A protein surface made of exposed apolar side chains and scattered polar groups sets an antibody two tasks: to cover the first closely, and to find partners for any of the second that it takes out of water. The DNA/RNA-binding protein Alba from Thermoplasma volcanium presents such a surface, formed by two helical stretches and an adjoining loop. Every structure and outcome described here is computed, and none has been measured.

Target sequence: MAEENIIFVGKKPTMNYVLAVVTQFNNNANKIIIKARGKTISKAVDVAEITRHKFIPDAKYEEIRLDTETLQGERGSSNVSSIEITLSR

Starting antibody Fv: VH: QVQLVQSGAEVKKPGASVKVSCKAFGYTDTSVIMHWVRQAPGQGLEWVGWILMAPGWTRYAQKFQGRVTMTRDTSISTAYMELSRLRSDDTAVYYCARSPLENPDVFDSWGQGTMVTVSS VL: DIQMTQSPSSVSASVGDRVTIACQASQYIGNFLNWYQQRPGKAPQLLIYKASSLQSGVPSRFSGSGSGTDFTLTINSLQPEDFATYYCQQTESIPLTFGGGTKLEIK

A model of the two together, with the target as the first chain:
Amino acid sequence: MAEENIIFVGKKPTMNYVLAVVTQFNNNANKIIIKARGKTISKAVDVAEITRHKFIPDAKYEEIRLDTETLQGERGSSNVSSIEITLSR
Amino acid sequence: QVQLVQSGAEVKKPGASVKVSCKAFGYTDTSVIMHWVRQAPGQGLEWVGWILMAPGWTRYAQKFQGRVTMTRDTSISTAYMELSRLRSDDTAVYYCARSPLENPDVFDSWGQGTMVTVSS
Amino acid sequence: DIQMTQSPSSVSASVGDRVTIACQASQYIGNFLNWYQQRPGKAPQLLIYKASSLQSGVPSRFSGSGSGTDFTLTINSLQPEDFATYYCQQTESIPLTFGGGTKLEIK
Repeated sequence: MAEENIIFVGKKPTMNYVLAVVTQFNNNANKIIIKARGKTISKAVDVAEITRHKFIPDAKYEEIRLDTETLQGERGSSNVSSIEITLSR
Repeated sequence: QVQLVQSGAEVKKPGASVKVSCKAFGYTDTSVIMHWVRQAPGQGLEWVGWILMAPGWTRYAQKFQGRVTMTRDTSISTAYMELSRLRSDDTAVYYCARSPLENPDVFDSWGQGTMVTVSS
Repeated sequence: DIQMTQSPSSVSASVGDRVTIACQASQYIGNFLNWYQQRPGKAPQLLIYKASSLQSGVPSRFSGSGSGTDFTLTINSLQPEDFATYYCQQTESIPLTFGGGTKLEIK
């Protein structure tokens, strides 16, 4: 899968990520992976749902993967929930 | 306050094409969605499709797919809708309506409408 | 496609009356419902978005309620300028779809 087919959801407004996903589909991508961790997981779900319903109605959920990731920081390690949402057309 | 001003009424014969314009005044941000909605005489409202004004991407209602083309010219803040192979049941008032990309559910401005009459 | 069913198709009322208009979606749409007013010969104008949020400049006598599939527009204390046709519209998913309209006439 090409690196440009992955969208990492962070602190920007939800619609910025929606537009990024829509851009990839309009540039002939057949599969897009939306990734998020911790508090942005709900935003990642919002990004996927808005994309499917309002912009790319033929996109489908191919896979949703939930996991735990260990983050290393200056204060030591912490565990955080993660999601990978794969949309395909 | 944004105003949307549409091109004037058109009379066309079946089989012809029509191109309606919609120019925005007072607010020229390209981070908007322009929708096209039609209303046949004495009937309700029917969504035709949208165009994302900045990148120019479009989606159309299935019944219009293959007959409608939506375009824009961002340098003059104008959206266009062209409908081809016109039939008598395409007779309607055609409206443009805009929503901000950040709040796509809010149709905050409508054009005055363009009457398109298709008759032999 | 999501079908929007609006009732009644028309209603007669007097200035000062309270009127309610119903709108039902054929499937769950959350709160993604708008209400519009259309006066004869004019474009629709947004009254309410997201089921209950009043658009700027709309008088407070207009209110919306509901979620999921069943929605209501209420007009309290009708004024002469309120006699018009009202439409609901779902914004959950494309194709965007409208109710059939409710014509509010003066009695």

Numbering runs sequentially along each chain. Antibody residues are marked heavy or light, and unmarked residues belong to the target.

At the start, heavy Ile33 and heavy Trp50 rest against target Phe55, heavy Leu101 meets Leu19, and heavy Trp57 covers Val22, Thr23 and Asn26. Target Lys54 forms a salt bridge with heavy Asp105 and a hydrogen bond with the backbone of light Thr91. Each step is compared with the reference, the best design up to that point.

## Step 1: Both third loops

Heavy L101F + light T91G + light E92K + light I94Y is predicted to weaken binding, and the starting design remains the reference. The original residues reach Leu19 and the stretch from His53 to Pro57. The variant cannot be placed reliably on the target, so there are no new contacts to show which edit is responsible.

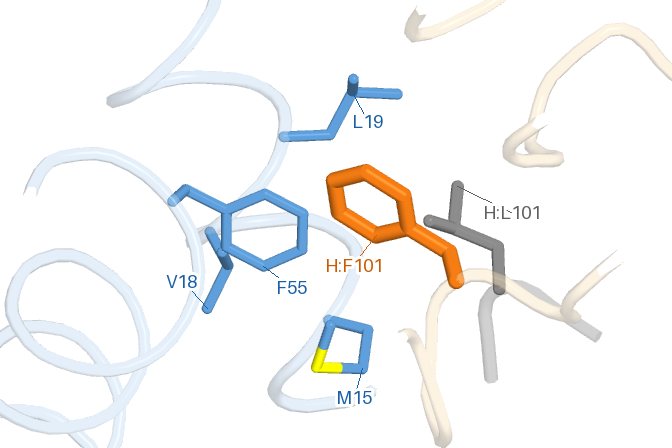
Heavy L101F with target Met15, Val18, Leu19 and Phe55; in close-ups the old side chain is gray, the new one orange and target residues blue. These views use one predicted model apiece and draw its polar contacts as dashes; the description keeps to bonds found in a majority of the models.

## Step 2: Phenylalanine at heavy 101

Heavy L101F alone gives a better predicted binder and becomes the reference. Where leucine meets only Leu19, phenylalanine also reaches Met15 and Phe55. Its broad ring probably helps by bridging apolar side chains from both helical stretches. The setback in step 1 therefore involves one or more of the light edits.

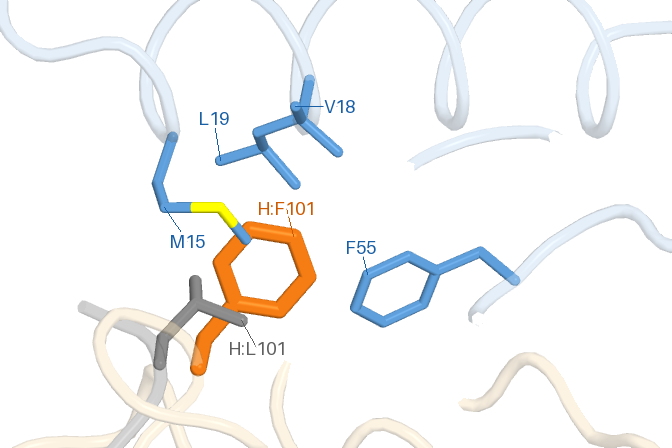
Heavy L101F beside target Met15, Val18, Leu19 and Phe55.

## Step 3: Edits in four loops

Heavy S31R + heavy P55I + heavy N103S + light I94Y is predicted to strengthen binding, and all four edits are carried forward. Two previously idle positions join the interface. Heavy Arg31 lies against Leu19, while heavy Ile55 covers Val22, Thr23 and Asn26 and bonds to Asn26 through its backbone.

Light Tyr94 exchanges a backbone hydrogen bond with His53 for a bond to the Lys54 backbone, and heavy Ser103 makes no lasting contact. Wider coverage of the helix is a plausible cause, though no single edit can be credited.

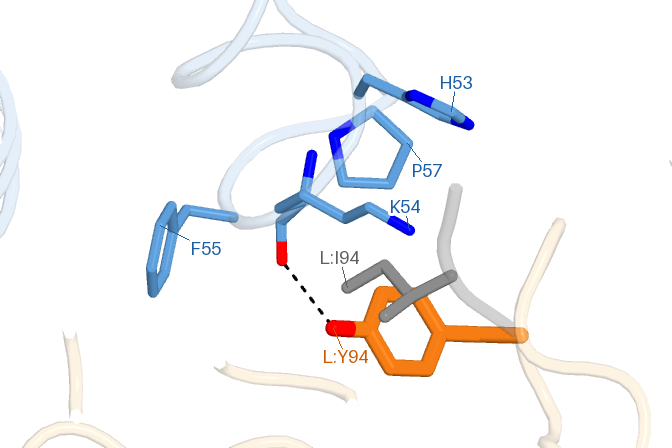
Light I94Y with target His53, Lys54, Phe55 and Pro57.

## Step 4: Prolines in and out

Heavy I33L + heavy I55P + heavy P104V + light T91A is a far poorer predicted binder and is dropped. The replaced residues touch Phe55, Lys54 and the patch around Val22, so several parts of the interface change together. Without a trustworthy bound structure, their effects cannot be separated.

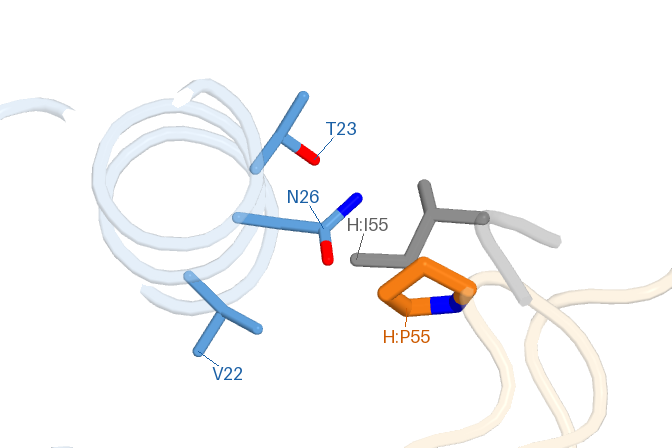
Heavy I55P near target Val22, Thr23 and Asn26.

## Step 5: Valine at heavy 101

Heavy F101V is predicted to weaken binding greatly, so phenylalanine stays. In the reference its ring touches Met15, Val18, Leu19 and Phe55. Valine is also apolar but presumably too short to span them, although the variant's placement is too uncertain to confirm this.

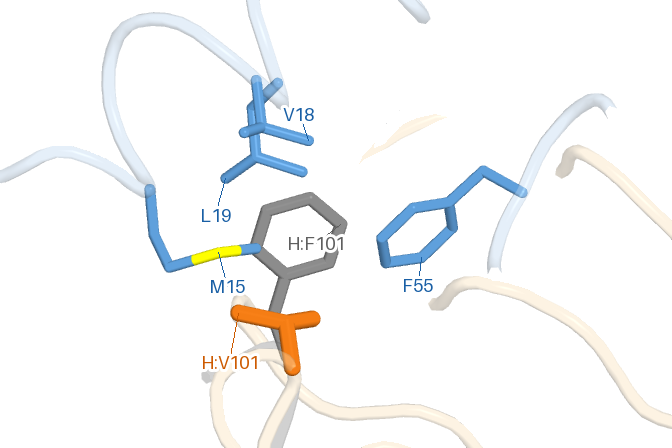
Heavy F101V with target Met15, Val18, Leu19 and Phe55.

## Step 6: Phenylalanine at heavy 104

With heavy P104F the design is a poorer predicted binder, and proline is retained. The new ring meets Lys54 and Phe55 just as proline does, but heavy Ile33 and heavy Trp50 lose Phe55, and heavy Ile55 loses its bond to Asn26. The phenyl group appears to fit at the expense of other contacts.

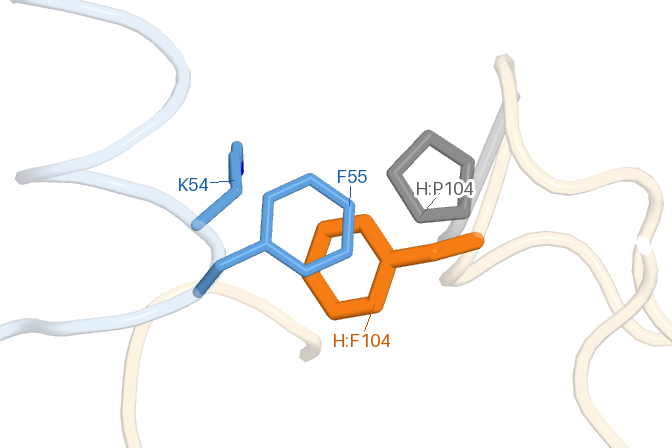
Heavy P104F beside target Lys54 and Phe55.

## Step 7: Leucine at heavy 101

The reversion heavy F101L is predicted to weaken binding sharply and is rejected. Leucine still reaches Met15, Leu19 and Phe55 but misses Val18. Heavy Arg31 also leaves Leu19, and heavy Ile55 loses both Thr23 and its bond to Asn26. This suggests that the aromatic ring helps seat the neighbouring loops as well as filling its own space.

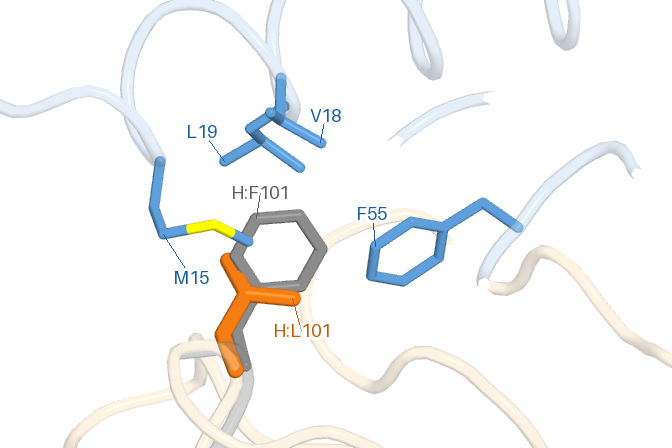
Heavy F101L among target Met15, Val18, Leu19 and Phe55.

## Step 8: Aspartate at light 91

Light T91D yields a much poorer predicted binder, leaving the reference unchanged. An acid near Lys54 might look attractive, but threonine bonds to that residue through its backbone, and heavy Asp105 already supplies a countercharge. A second carboxylate may be costly to remove from water. No reliable complex emerges to test this idea.

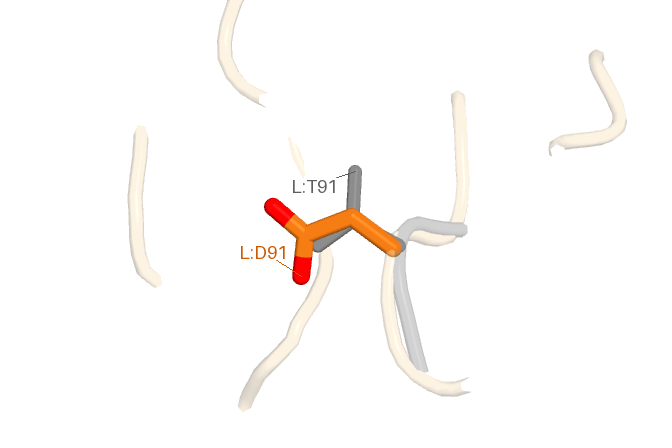
Light T91D, with the old binder laid onto the new pose and no target residue near enough to draw.

## Step 9: Three leucines

Heavy T30L + heavy A54L + heavy W57L is predicted to strengthen binding greatly, and the set enters the reference. Heavy Leu54 reaches Leu19, where alanine has no steady contact. Heavy Leu57 gives up the tryptophan's contacts with Val22 and Asn26, keeps Ile56 and adds Phe55. Heavy Leu30 stays out of the interface.

Meanwhile heavy Arg59 shifts its hydrogen bonding from the backbone of Phe55 to those of His53 and Lys54. A closer aliphatic fit may explain the gain, but the edits are not tested separately.

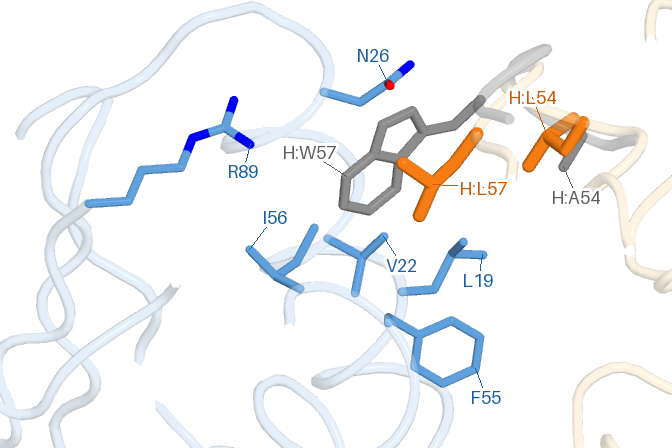
Heavy W57L + heavy A54L with target Leu19, Val22, Asn26, Phe55, Ile56 and Arg89.

## Step 10: Polar positions

Heavy R31N + heavy R59W + light T91K + light Y94S makes a far poorer predicted binder and is discarded. Heavy Trp59 keeps Pro57 but lacks the arginine's bonds to the target backbone, and heavy Asn31 only grazes Leu19. Light Lys91 preserves the backbone bond to Lys54, while light Ser94 bonds to the backbones of His53 and Lys54. These bonds apparently cannot offset the losses, which include apolar contacts made by heavy Leu54, heavy Ile55 and heavy Leu57.

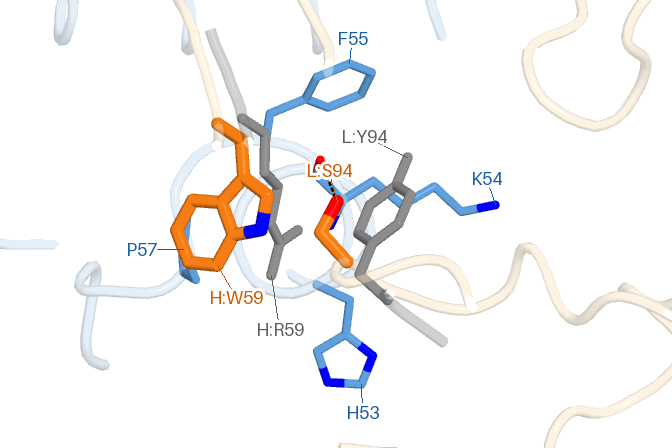
Heavy R59W + light Y94S with target His53, Lys54, Phe55 and Pro57.

## Step 11: Histidine at heavy 104

Heavy P104H leaves predicted binding about the same, and the reference keeps proline. Histidine holds Phe55 and adds Lys54, and light Glu92 gains a backbone bond to that lysine. Smaller and more polar than phenylalanine, histidine may be easier to accommodate, but the added contacts bring no evident benefit.

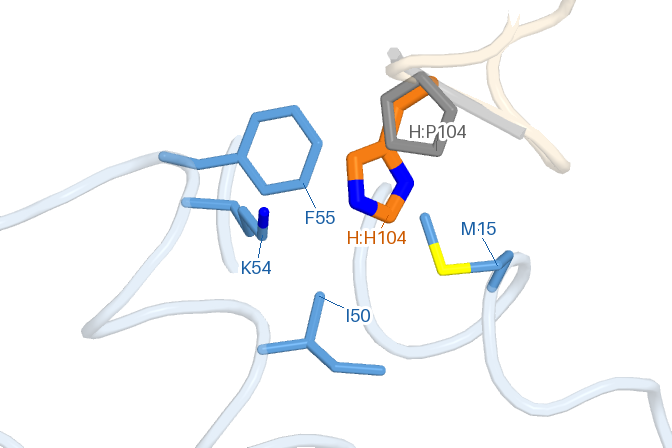
Heavy P104H with target Met15, Ile50, Lys54 and Phe55.

## Step 12: The second heavy loop

Heavy W50E + heavy L57Y + heavy R59L is predicted to weaken binding severely and is not kept. Heavy Glu50 scarcely reaches Lys54 and lacks the tryptophan's contact with Phe55. Heavy Leu59 retains Pro57, but its side chain cannot donate hydrogen bonds. Heavy Tyr57 meets Asn26 and Phe55 and bonds to the latter's backbone, which seems too little to repay the lost aromatic packing and arginine bonds.

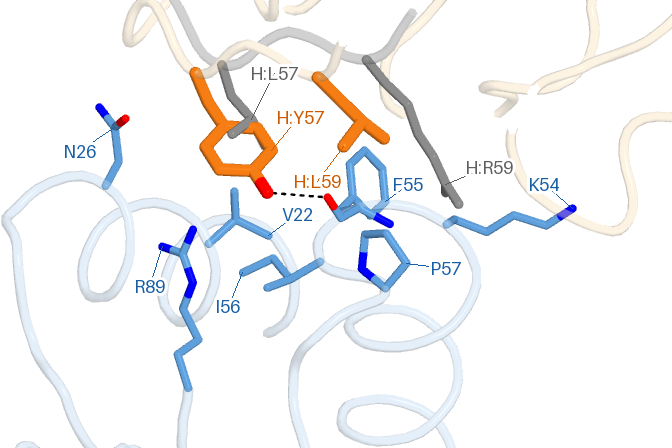
Heavy L57Y + heavy R59L with target Val22, Asn26, Lys54, Phe55, Ile56, Pro57 and Arg89.

## Step 13: Apolar swaps and a charge reversal

Heavy I33L + heavy I55P + heavy F101L + light E92K is a poorer predicted binder, so the reference stands. Heavy Leu101 loses Val18 and Phe55, heavy Leu33 only brushes Phe55, and heavy Pro55 gives up Val22. Light position 92 remains marginal with either charge. Thinner apolar packing is the likely cost, perhaps softened as heavy Leu52 picks up Phe55 and heavy Leu57 picks up Val22.

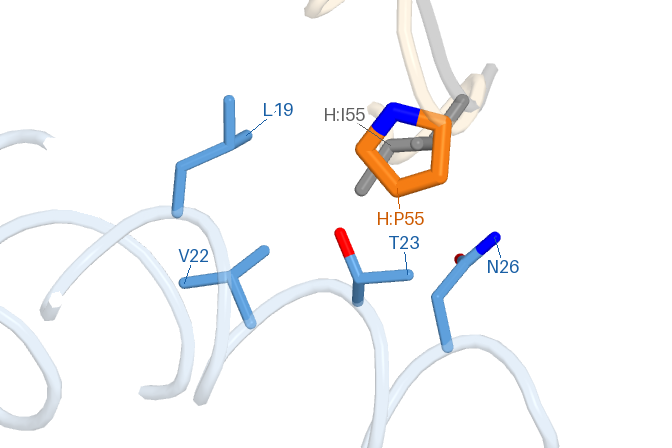
Heavy I55P with target Leu19, Val22, Thr23 and Asn26.

## Step 14: First and third loops

Heavy R31N + heavy S103Y + light G30S + light T91G is predicted to weaken binding greatly and is set aside. Heavy Asn31 hardly touches Leu19, neither heavy Tyr103 nor light Ser30 engages the target, and light Gly91 keeps the backbone bond to Lys54. Farther away, heavy Leu57 leaves Phe55 and Ile56, and heavy Arg59 loses its bond to His53, so part of the effect may be indirect.

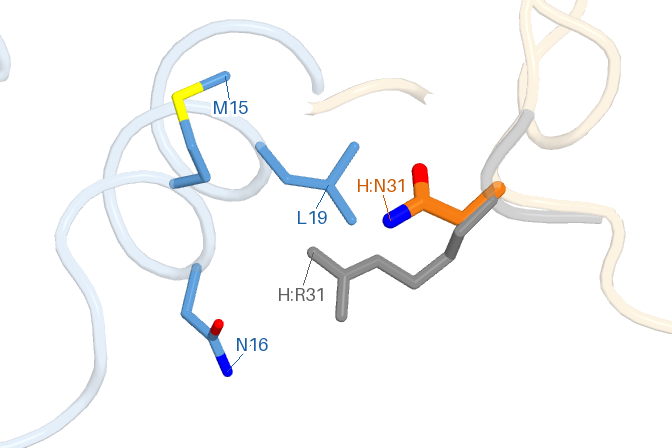
Heavy R31N near target Met15, Asn16 and Leu19.

## Step 15: Leucine at heavy 33

Heavy I33L is a comparable predicted binder and does not replace the reference. Both isomers lie against Phe55. Heavy Arg59 loses its bonds to the target backbone and heavy Leu57 loses Phe55, while light Tyr94 gains a bond to the Lys54 backbone. Those arginine bonds thus seem dispensable in at least one arrangement.

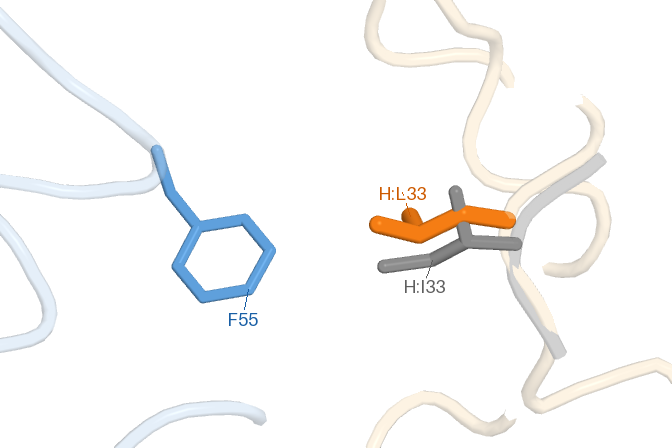
Heavy I33L beside target Phe55.

## Step 16: Aspartate at light 93

Light S93D makes no appreciable difference to predicted binding, and serine stays. The original residue has no steady contact, and aspartate only skims His53. A charge at this rim position can probably remain in water, at little cost or gain.

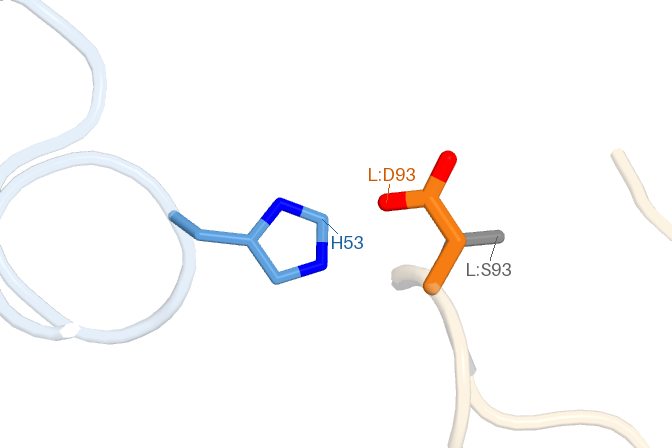
Light S93D near target His53.

## Step 17: Across the heavy loops

Heavy I33N + heavy L54A + heavy P104H is predicted to weaken binding and is not adopted. Heavy Asn33 nearly loses Phe55, heavy Ala54 falls short of Leu19, and heavy His104 meets Met15 instead of Phe55. Since heavy P104H alone is neutral, the reduced apolar packing at the other two positions is the likelier cause.

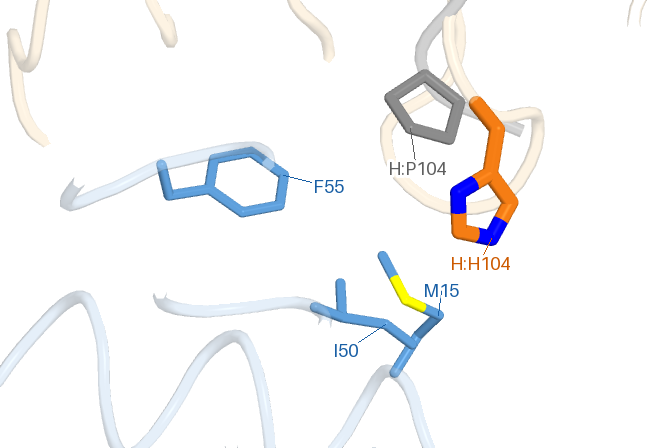
Heavy P104H with target Met15, Ile50 and Phe55.

## What the site asks of a binder

The best design is the reference from step 9, which carries the edits of steps 2, 3 and 9. It is a far better predicted binder than the start, and its interface is modelled with confidence.

Final antibody Fv: VH: QVQLVQSGAEVKKPGASVKVSCKAFGYTDLRVIMHWVRQAPGQGLEWVGWILMLIGLTRYAQKFQGRVTMTRDTSISTAYMELSRLRSDDTAVYYCARSPFESPDVFDSWGQGTMVTVSS VL: DIQMTQSPSSVSASVGDRVTIACQASQYIGNFLNWYQQRPGKAPQLLIYKASSLQSGVPSRFSGSGSGTDFTLTINSLQPEDFATYYCQQTESYPLTFGGGTKLEIK

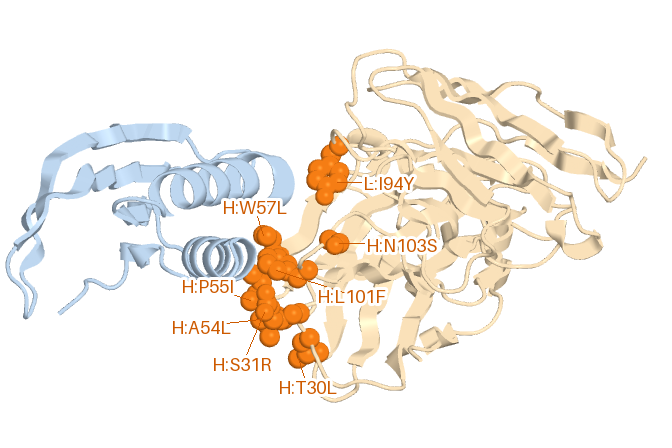
The whole final complex, with the target pale blue, the binder pale orange and side chains that differ from the start as orange spheres.

The predictions favor continuous apolar cover over target Leu19 and Phe55. The clearest preference is for phenylalanine at heavy 101, which spans both along with Met15 and Val18. Around Phe55, the favored arrangement has isoleucine or leucine at heavy 33, heavy Trp50, heavy Leu57, and proline or histidine at heavy 104. Heavy Arg31, heavy Leu54 and heavy Ile55 extend the cover from Leu19 to Asn26. The evidence for these three, as for heavy 50, 57 and 59, comes only from combined edits.

At the polar edge, the favored design pairs Lys54 with heavy Asp105 and the backbone of light Thr91, lays light Tyr94 against it, and offers heavy Arg59 to the target backbone. The predictions disfavor smaller aliphatic residues at heavy 101, phenylalanine at heavy 104 and aspartate at light 91. Every combination that replaces light Thr91 also fares worse, as do those that put polar residues at heavy 33 or 50. Above all, they favor keeping the apolar surface closely covered, even where giving it up would buy a new hydrogen bond.